The starting design was a nanobody against large ribosomal subunit protein uL24, sitting with its CDR2 and CDR3 across a set of strands and its framework against a protruding loop. The structures here were modelled, and each effect on binding is a prediction from evaluating those models, not a measurement.

Target: MAKGLRIKRDDTVKVITGKDRGKTGRVLRVDPGRRRVFVEGLNMRKRHERPQQVPGTQRGSEVGGVVESEGPIHVSNVMLLDPNSGEPSRVGVRREDGRRVRVARRSGEKID

Starting nanobody: QVQLQESGGGLVQAGGSLRLSCAASGNISGADYMGWYRQAPGKEREFVAGIYSNGHTNYADSVKGRFTISRDNAKNTVYLQMNSLKPEDTAVYYCAVKFWSSVNPEATDSYWGQGTQVTVSS

Modelled complex:
């Protein structure tokens, strides 16, 4: 098994525990090293950005403010939604012709 | 409980269009997923298109760019617009509505319609 996540960017996932439990979203990016994913519209976090010079503005204008972005969600807290059935499934990996392919464990069907 | 009835099927020439409707007897606004599936004679039922509660859609590769799924919660209905139809699209088309279990994360309650025949002549 490669060290990468079985959940990939552009997968649709369901959150199965925590504050966003039951919600669905598309994976925007993954962090394999910390086994976390960032899911569109979920685990939203606010932070204050430092003032910075706005390109193209006059002398010394700066823009700061509150920025919302998706925070991380650990992969153990999400479950793939099989694109072929819309049903939640754990993800398995099989080798076919020397390549790794993902399968929905629930159905045995290829996901990719 | 939810009962589903598909309509809009029929005979159409290749290159034509049909719009399928799936009317529900129960409230489907809480459904987690709605989908269209089809089954040609002698073949297994296959996925066509699906739409999640948040509006995200998925399509089988064979229909991408030609079919569009949509839902109208106010009318308790899901639709499939089928354009550029091919003889290979000939099948009975089924609507499904799915609810995920609150207790078992992998469990799903699925409700199916009776199907509507689509026949595409060459």
């Amino acid at each position: 098994m490669a060290k990468g996540l079985r959940i990939k960017r552009d997968d649709t996932v369901k959150v199965i525990t925590g504050k966003d439990r039951g919600k669905t979203g598309r994976v925007l990016r993954v962090d394999p090293g910390r086994r976390r994913v960032f899911v569109e519209g979920l685990n939203m976090r606010k932070r204050h950005e430092r003032p910075q010079q706005v390109p193209g503005t006059q002398r010394g204008s700066e823009v700061g403010g509150v920025v919302e972005s998706e925070g991380p969600i650990h992969v153990s807290n999400v479950m793939l939604l099989d694109p072929n059935s819309g049903e939640p499934s754990r993800v398995g990996v099989r080798r076919e012709d020397g390549r790794r392919v993902r399968v929905a464990r629930r159905s045995g069907e290829k996901i990719d | 409980q939810v009962q589903l009835q598909e309509s809009g099927g029929g005979l159409v020439q290749a290159g034509g269009s049909l719009r399928l409707s799936c009317a529900a007897s129960g409230n489907i606004s809480g459904a987690d997923y709605m989908g269209w599936y089809r089954q040609a004679p002698g073949k297994e039922r296959e996925f066509v298109a699906g739409i999640y509660s948040n509006g995200h859609t998925n399509y089988a590769d064979s229909v991408k760019g030609r079919f569009t799924i949509s839902r109208d919660n106010a009318k308790n209905t899901v639709y499939l617009q089928m354009n550029s139809l091919k003889p290979e699209d000939t099948a009975v088309y089924y609507c499904a509505v799915k609810f995920w279990s609150s207790v078992n994360p992998e469990a799903t309650d699925s409700y199916w319609g009776q199907g509507t025949q689509v026949t595409v002549s060459s």

Numbering runs sequentially along each chain, with no antibody scheme. The target's P83 to G86 stretch met the binder's Y33 in CDR1, Y37 and F47 in the framework, and N58 in CDR2. Next door, the binder's Y52 and W100 both lay against target L81. CDR3 also paired its K98 with target E87 and reached target K14, R21, M79 and R106.

Step one made two CDR3 swaps, K98R and E106R. K98 had a salt bridge to target E87 and a hydrogen bond to the S85 backbone, while E106 lay against target M79 and hydrogen-bonded through its backbone to target R106. Predicted affinity worsened sharply. No reliable pose emerged. Putting arginine beside the target's own arginines could cause repulsion, though the change at 98 may also have mattered.

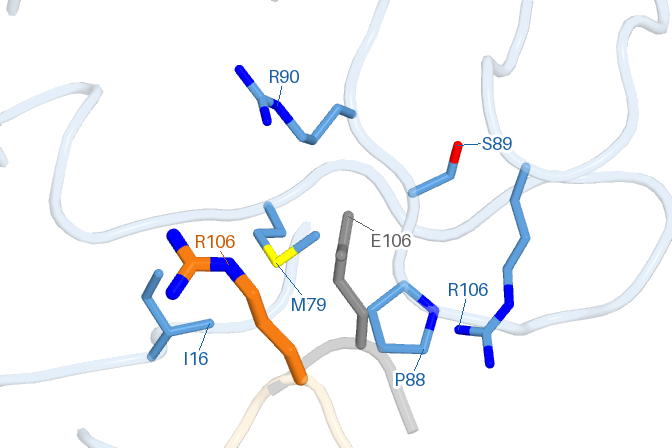
E106R near target M79, R90 and R106, with the old side chain gray, the new one orange and target residues blue. Here and below, any dashes link polar atoms that lie close in one sampled model; the text follows the consensus of the predictions, so the two can differ.

Step two tried W100D and T108E. W100 rested on target K14, L81 and P88 and hydrogen-bonded to the G86 backbone; T108 touched target E87 and hydrogen-bonded to R106. The model expected binding to fall steeply. It could not place the binder convincingly. Aspartate probably cannot replace a broad ring on that greasy patch, and glutamate at 108 would face another acid.

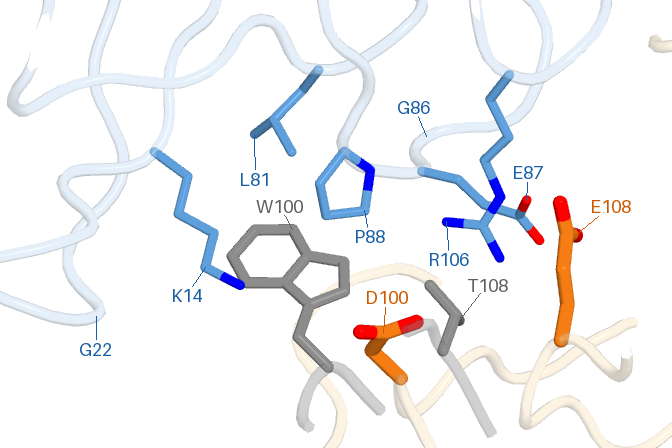
W100D and T108E laid onto the earlier pose, near target K14, L81, E87 and P88.

Step three combined Y52K, N54I and T108S. Y52 covered target T12, L81 and G86, N54 hydrogen-bonded to the T24 backbone, and T108 sat by E87 and R106. Under these swaps, computed affinity moved far downward. The docking became uncertain. Trading a ring for a charge against target L81 is a plausible cause, but it was not tested alone.

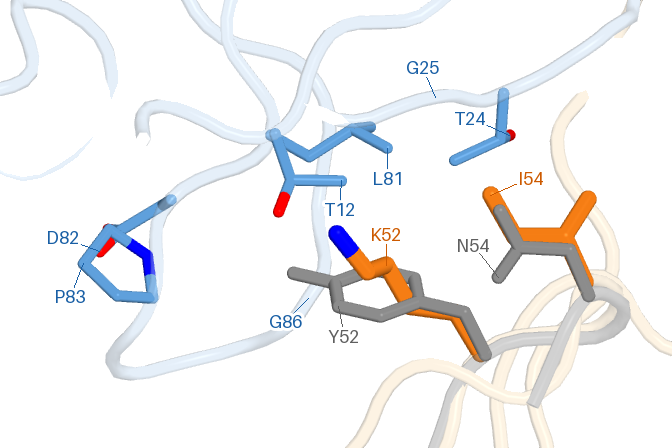
Y52K and N54I laid onto the earlier pose, near target T12, T24 and L81.

Step four changed two tyrosines, with Y33F and Y52H. Y33 lay over target S85 and G86, and Y52 met G86 as well as T12 and L81. The variant showed much poorer predicted binding. It had no dependable pose, so these modest-looking swaps are hard to separate. Histidine, being smaller and more polar, may cover L81 badly.

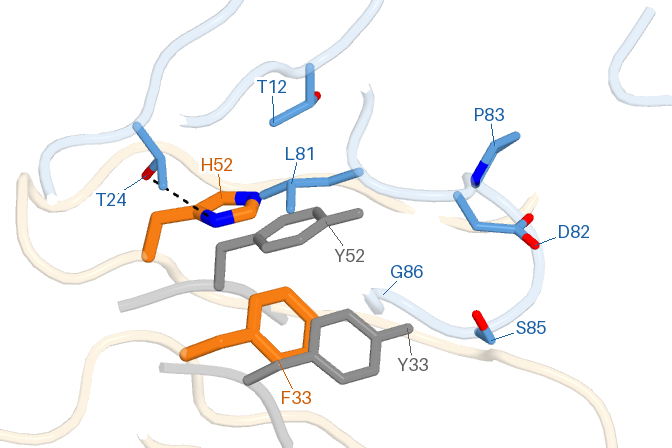
Y52H and Y33F near target T12, L81, S85 and G86.

Step five brought in N54D, S101T and S102R. N54 bonded to the target's T24 backbone, S101 grazed K14, and the S102 backbone bonded to R21. Relative to the current lead, modelled affinity fell. T101 gained a backbone hydrogen bond to target K14, and R102 added contacts with R21 and G22, but brought its positive charge close to R21. D54 lost the T24 bond, and W100 lost its bond to G86. Those costs apparently outweighed the additions.

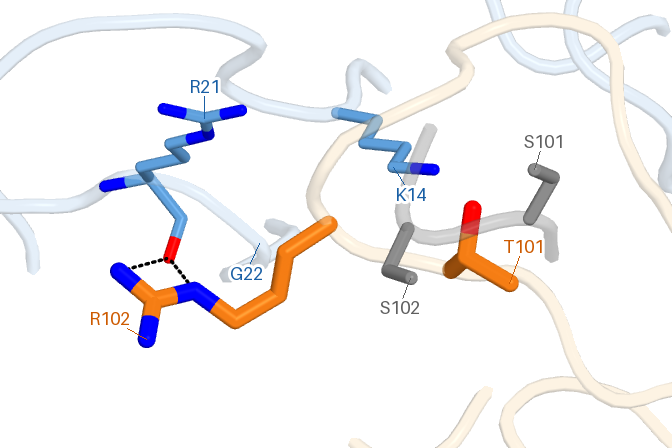
S102R and S101T beside target K14, R21 and G22.

Step six tested Y52K, N54R and T108I, replacing the ring on target L81, the hydrogen bond partner of T24 and the threonine by E87. Predicted affinity worsened greatly. The model settled on no clear arrangement. Lysine at 52 was again a suspect, here with a second positive charge nearby on an already basic target.

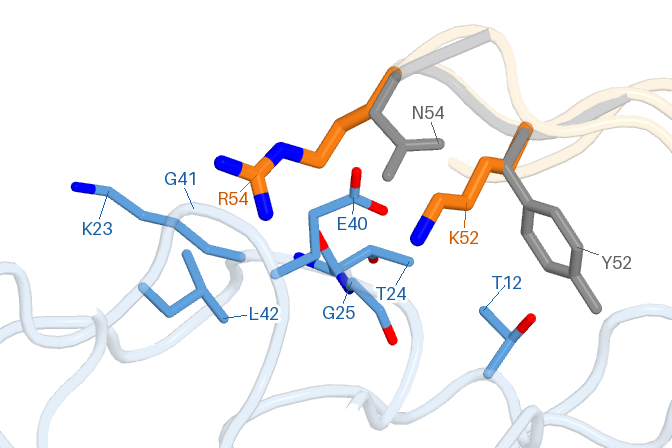
Y52K and N54R laid onto the earlier pose, near target T12, K23 and T24.

Step seven was Y33K, H56Q and T108W. Y33 covered target S85 and G86, H56 in CDR2 leaned on G25 and R26, and T108 touched E87 and R106. The model expected a large drop in binding. No trustworthy pose remained. Lysine lacks a flat face to lay on the loop, and tryptophan may crowd position 108, but both explanations are guesses.

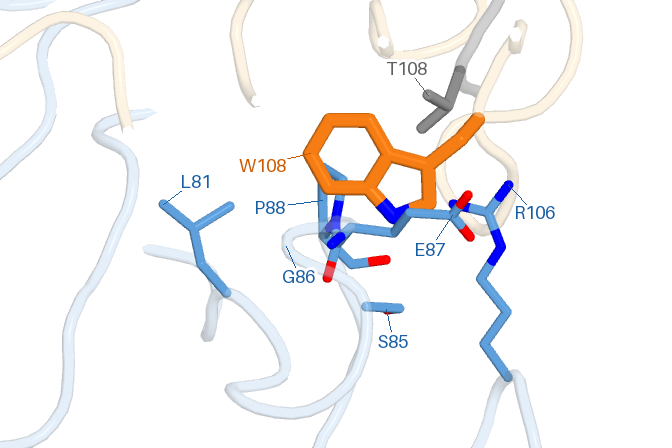
T108W laid onto the earlier pose, near target E87, P88 and R106.

Step eight paired Y52F with S101A. Y52 sat on target T12, L81 and G86, while S101 only brushed K14. Computed affinity moved downward. F52 kept the tyrosine's contacts and added target P83, while A101 made no lasting contact. Elsewhere, N54 lost its bond to target T24, K98 stopped packing against E87, and Y37 switched from the S85 backbone to that of N84. The cost may have come from these small rearrangements, and neither swap can be singled out.

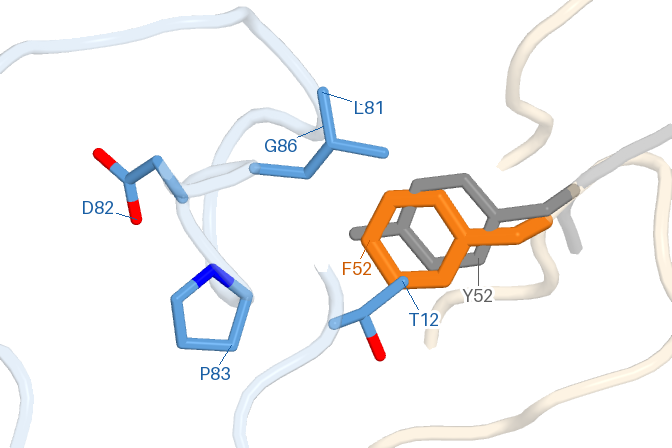
Y52F among target T12, L81, P83 and G86.

Step nine made N54T, S101Y and T108K. The old residues bonded to target T24, skimmed K14, and contacted E87 and R106, respectively. The variant showed far poorer predicted binding. Its position on the target was unresolved. Tyrosine may be too bulky at 101, and lysine at 108 would have target R106 as a neighbor as well as E87.

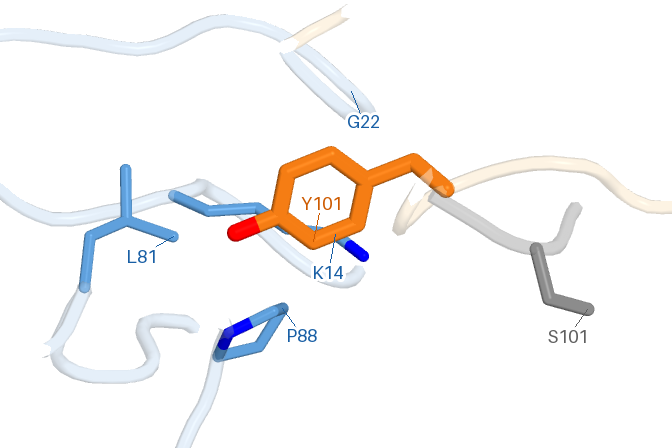
S101Y laid onto the earlier pose, near target K14, G22, L81 and P88.

Step ten tried S101W and P105E. S101 was at the edge of target K14, whereas P105 bonded to K14 through its backbone and nestled against I16 and M79. Modelled affinity fell well below the current lead's. No credible pose was found. Proline both stiffens a loop and offers a nonpolar surface, so glutamate probably gave up both benefits, on top of any crowding from the tryptophan.

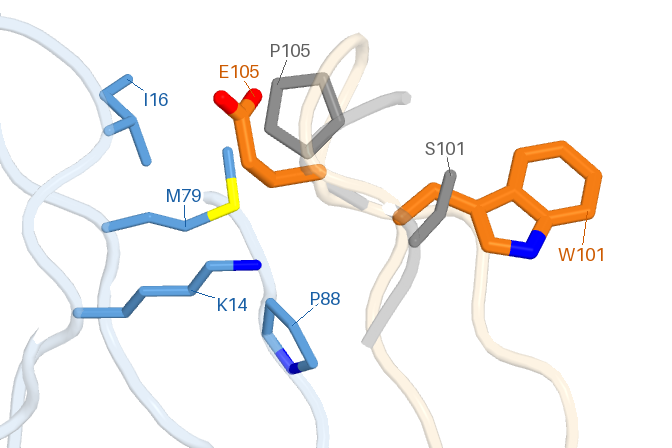
P105E and S101W near target K14, I16, M79 and P88.

Step eleven introduced Y33W and N104D. Y33 lay on target S85 and G86, and N104 in CDR3 had no stable contact. Predicted affinity improved, and this became the current lead. W33 covered the same residues, D104 stayed clear of the target, and Y37 moved its hydrogen bond from target S85 to N84. A broader ring may fit better over the backbone exposed at glycine, and an extra acid may suit a basic target. The contacts do not show which helped.

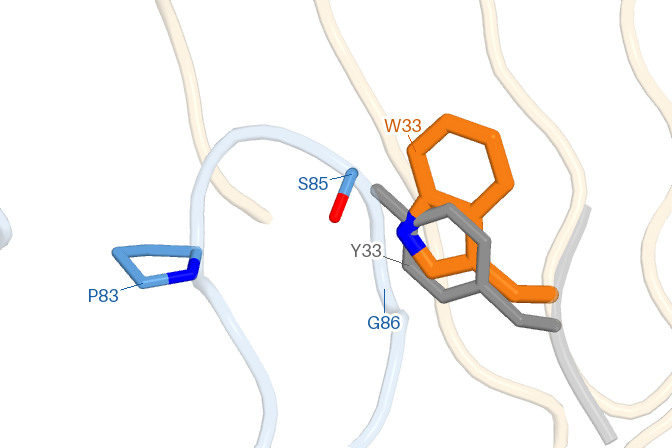
Y33W beside target P83, S85 and G86.

Step twelve applied W33L, V103G and E106D to that lead. W33 covered target S85 and G86, V103 had no persistent contact, and E106 lay on M79 and R90 with a backbone bond to R106. The model expected binding to fall sharply. D106 gained a salt bridge to target R106 but lost M79 and R90. L33 reached only G86, and Y52 slipped off T12 and G86. The new ion pair apparently could not repay the lost packing, and glycine may also have loosened CDR3.

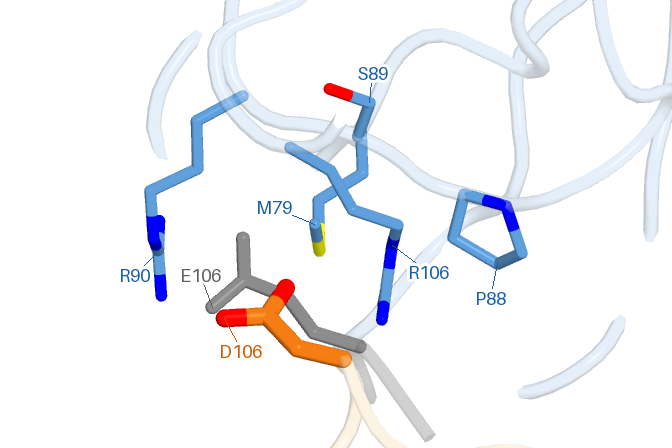
E106D near target M79, R90 and R106.

Step thirteen returned to N54D and S102R. In the current lead, N54 only skimmed target T24 and G25, while the S102 backbone still bonded to R21. Computed affinity moved steeply downward. This time there was no well-defined pose. Repulsion between binder R102 and target R21 would fit step five too, although N54D was present both times.

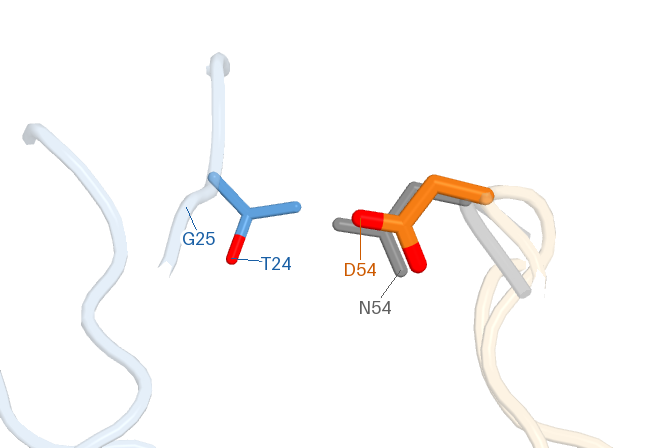
N54D laid onto the earlier pose, beside target T24 and G25.

Step fourteen combined N54D, W100T and P105A. N54 was marginal, but W100 lay across target K14, L81 and P88, and P105 against I16 and M79. The variant showed much weaker predicted binding. The model could not dock it with confidence. Shrinking both CDR3 rings probably stripped away much of the hydrophobic contact.

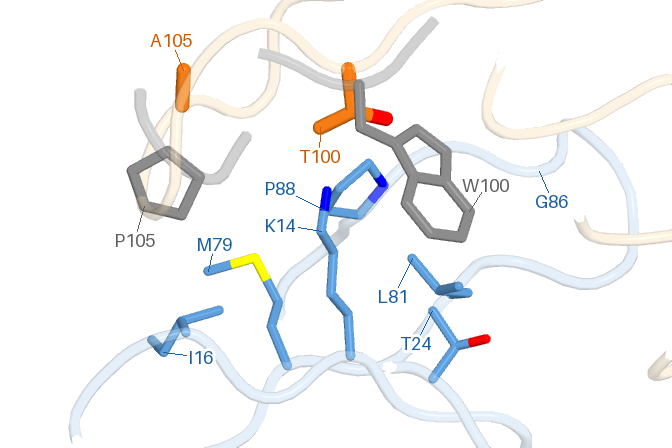
W100T and P105A near target K14, I16, M79, L81 and P88.

Step fifteen made Y52F, A107G and T108V. Y52 covered target T12, L81 and G86, A107 grazed R106, and T108 now only rested against E87. Relative to the current lead, modelled affinity rose, and all three swaps were carried forward. F52 and V108 kept their predecessors' contacts, while G107 had none that lasted. Both F52 and V108 shed a hydroxyl while keeping roughly the same shape, which may make them easier to bury. Still, Y52F had been in a weaker variant at step eight, so the credit belongs to the combination.

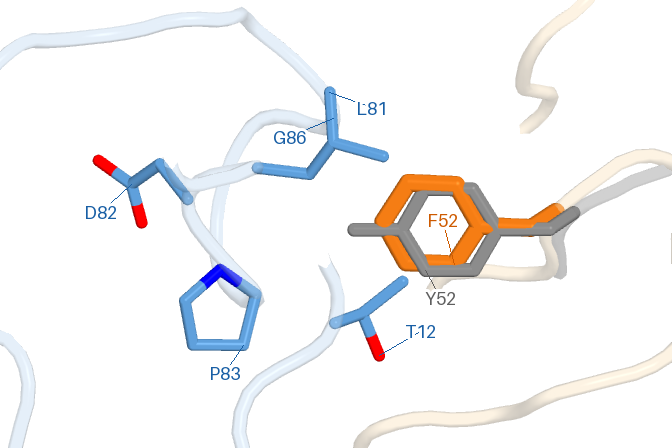
Y52F near target T12, L81, P83 and G86.

Step sixteen tried S102G and V103F. S102 bonded to target R21 through its backbone, and V103 just brushed the same residue. Predicted affinity was roughly maintained, so the current lead stayed. G102 preserved the bond, which needs no side chain, and F103 remained peripheral. P105 lost its contact with target M79, with little apparent net effect.

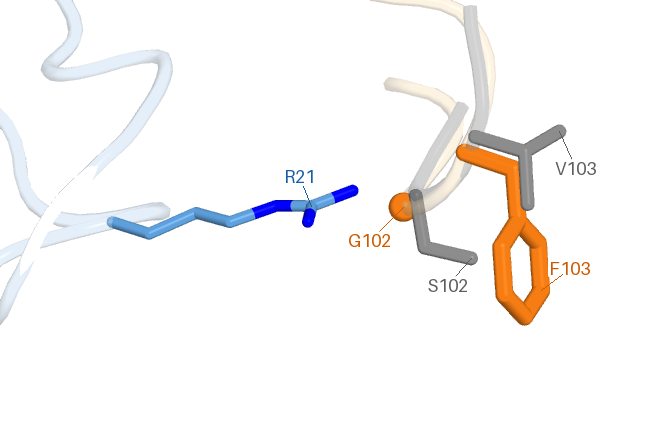
S102G and V103F beside target R21.

Step seventeen tested W33E and S102T, replacing the ring on target S85 and G86 and the serine bonded to R21. The model expected binding to fall. The binder took a different pose, in which neither new residue held a contact. Losing the flat cover over the target loop may have prompted the move, though threonine could have contributed.

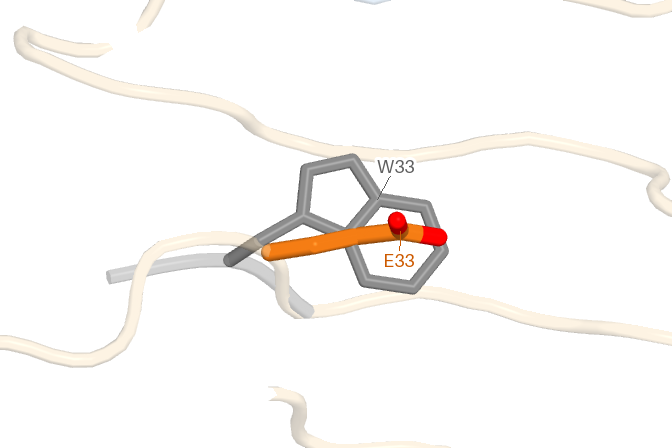
W33E with the old binder laid onto the new pose, where no target residue is close enough to be drawn.

The best design overall came from step fifteen and carried Y33W, Y52F, N104D, A107G and T108V. It was predicted to bind far better than the start, with moderate confidence in the modelled interface.

Final nanobody: QVQLQESGGGLVQAGGSLRLSCAASGNISGADWMGWYRQAPGKEREFVAGIFSNGHTNYADSVKGRFTISRDNAKNTVYLQMNSLKPEDTAVYYCAVKFWSSVDPEGVDSYWGQGTQVTVSS

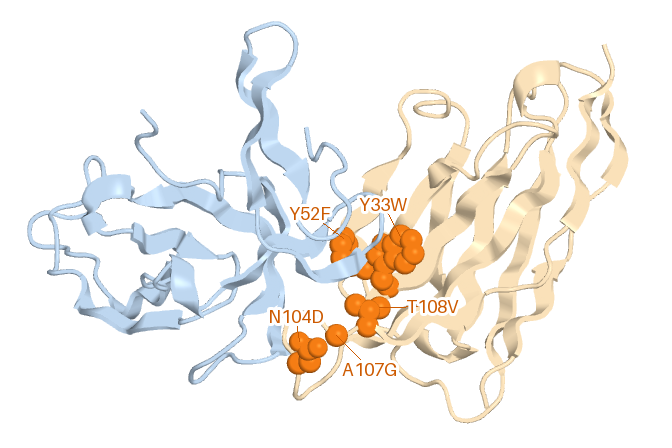
The final complex, with the target pale blue, the binder pale orange and the side chains that differ from the start as orange spheres.

For this target, the predictions favor rings over the surface around its L81 and G86: tryptophan at binder position 33, phenylalanine or tyrosine at 52, and tryptophan at 100. They favor keeping the binder's K98 paired with target E87, P105 against I16 and M79, and E106 long enough to reach M79. Compact valine fit at 108. Binder Y37, F47 and N58 held the target's P83 and N84 in the final model but were never varied, while 102 and 103 tolerated some change.

The predictions argue against small or charged replacements for the interface rings, bulky residues at 101, and arginine facing target R21 or R106. Because swaps always came in groups, these are inferences about each position, but extra polar contacts did not rescue variants that lost their packing.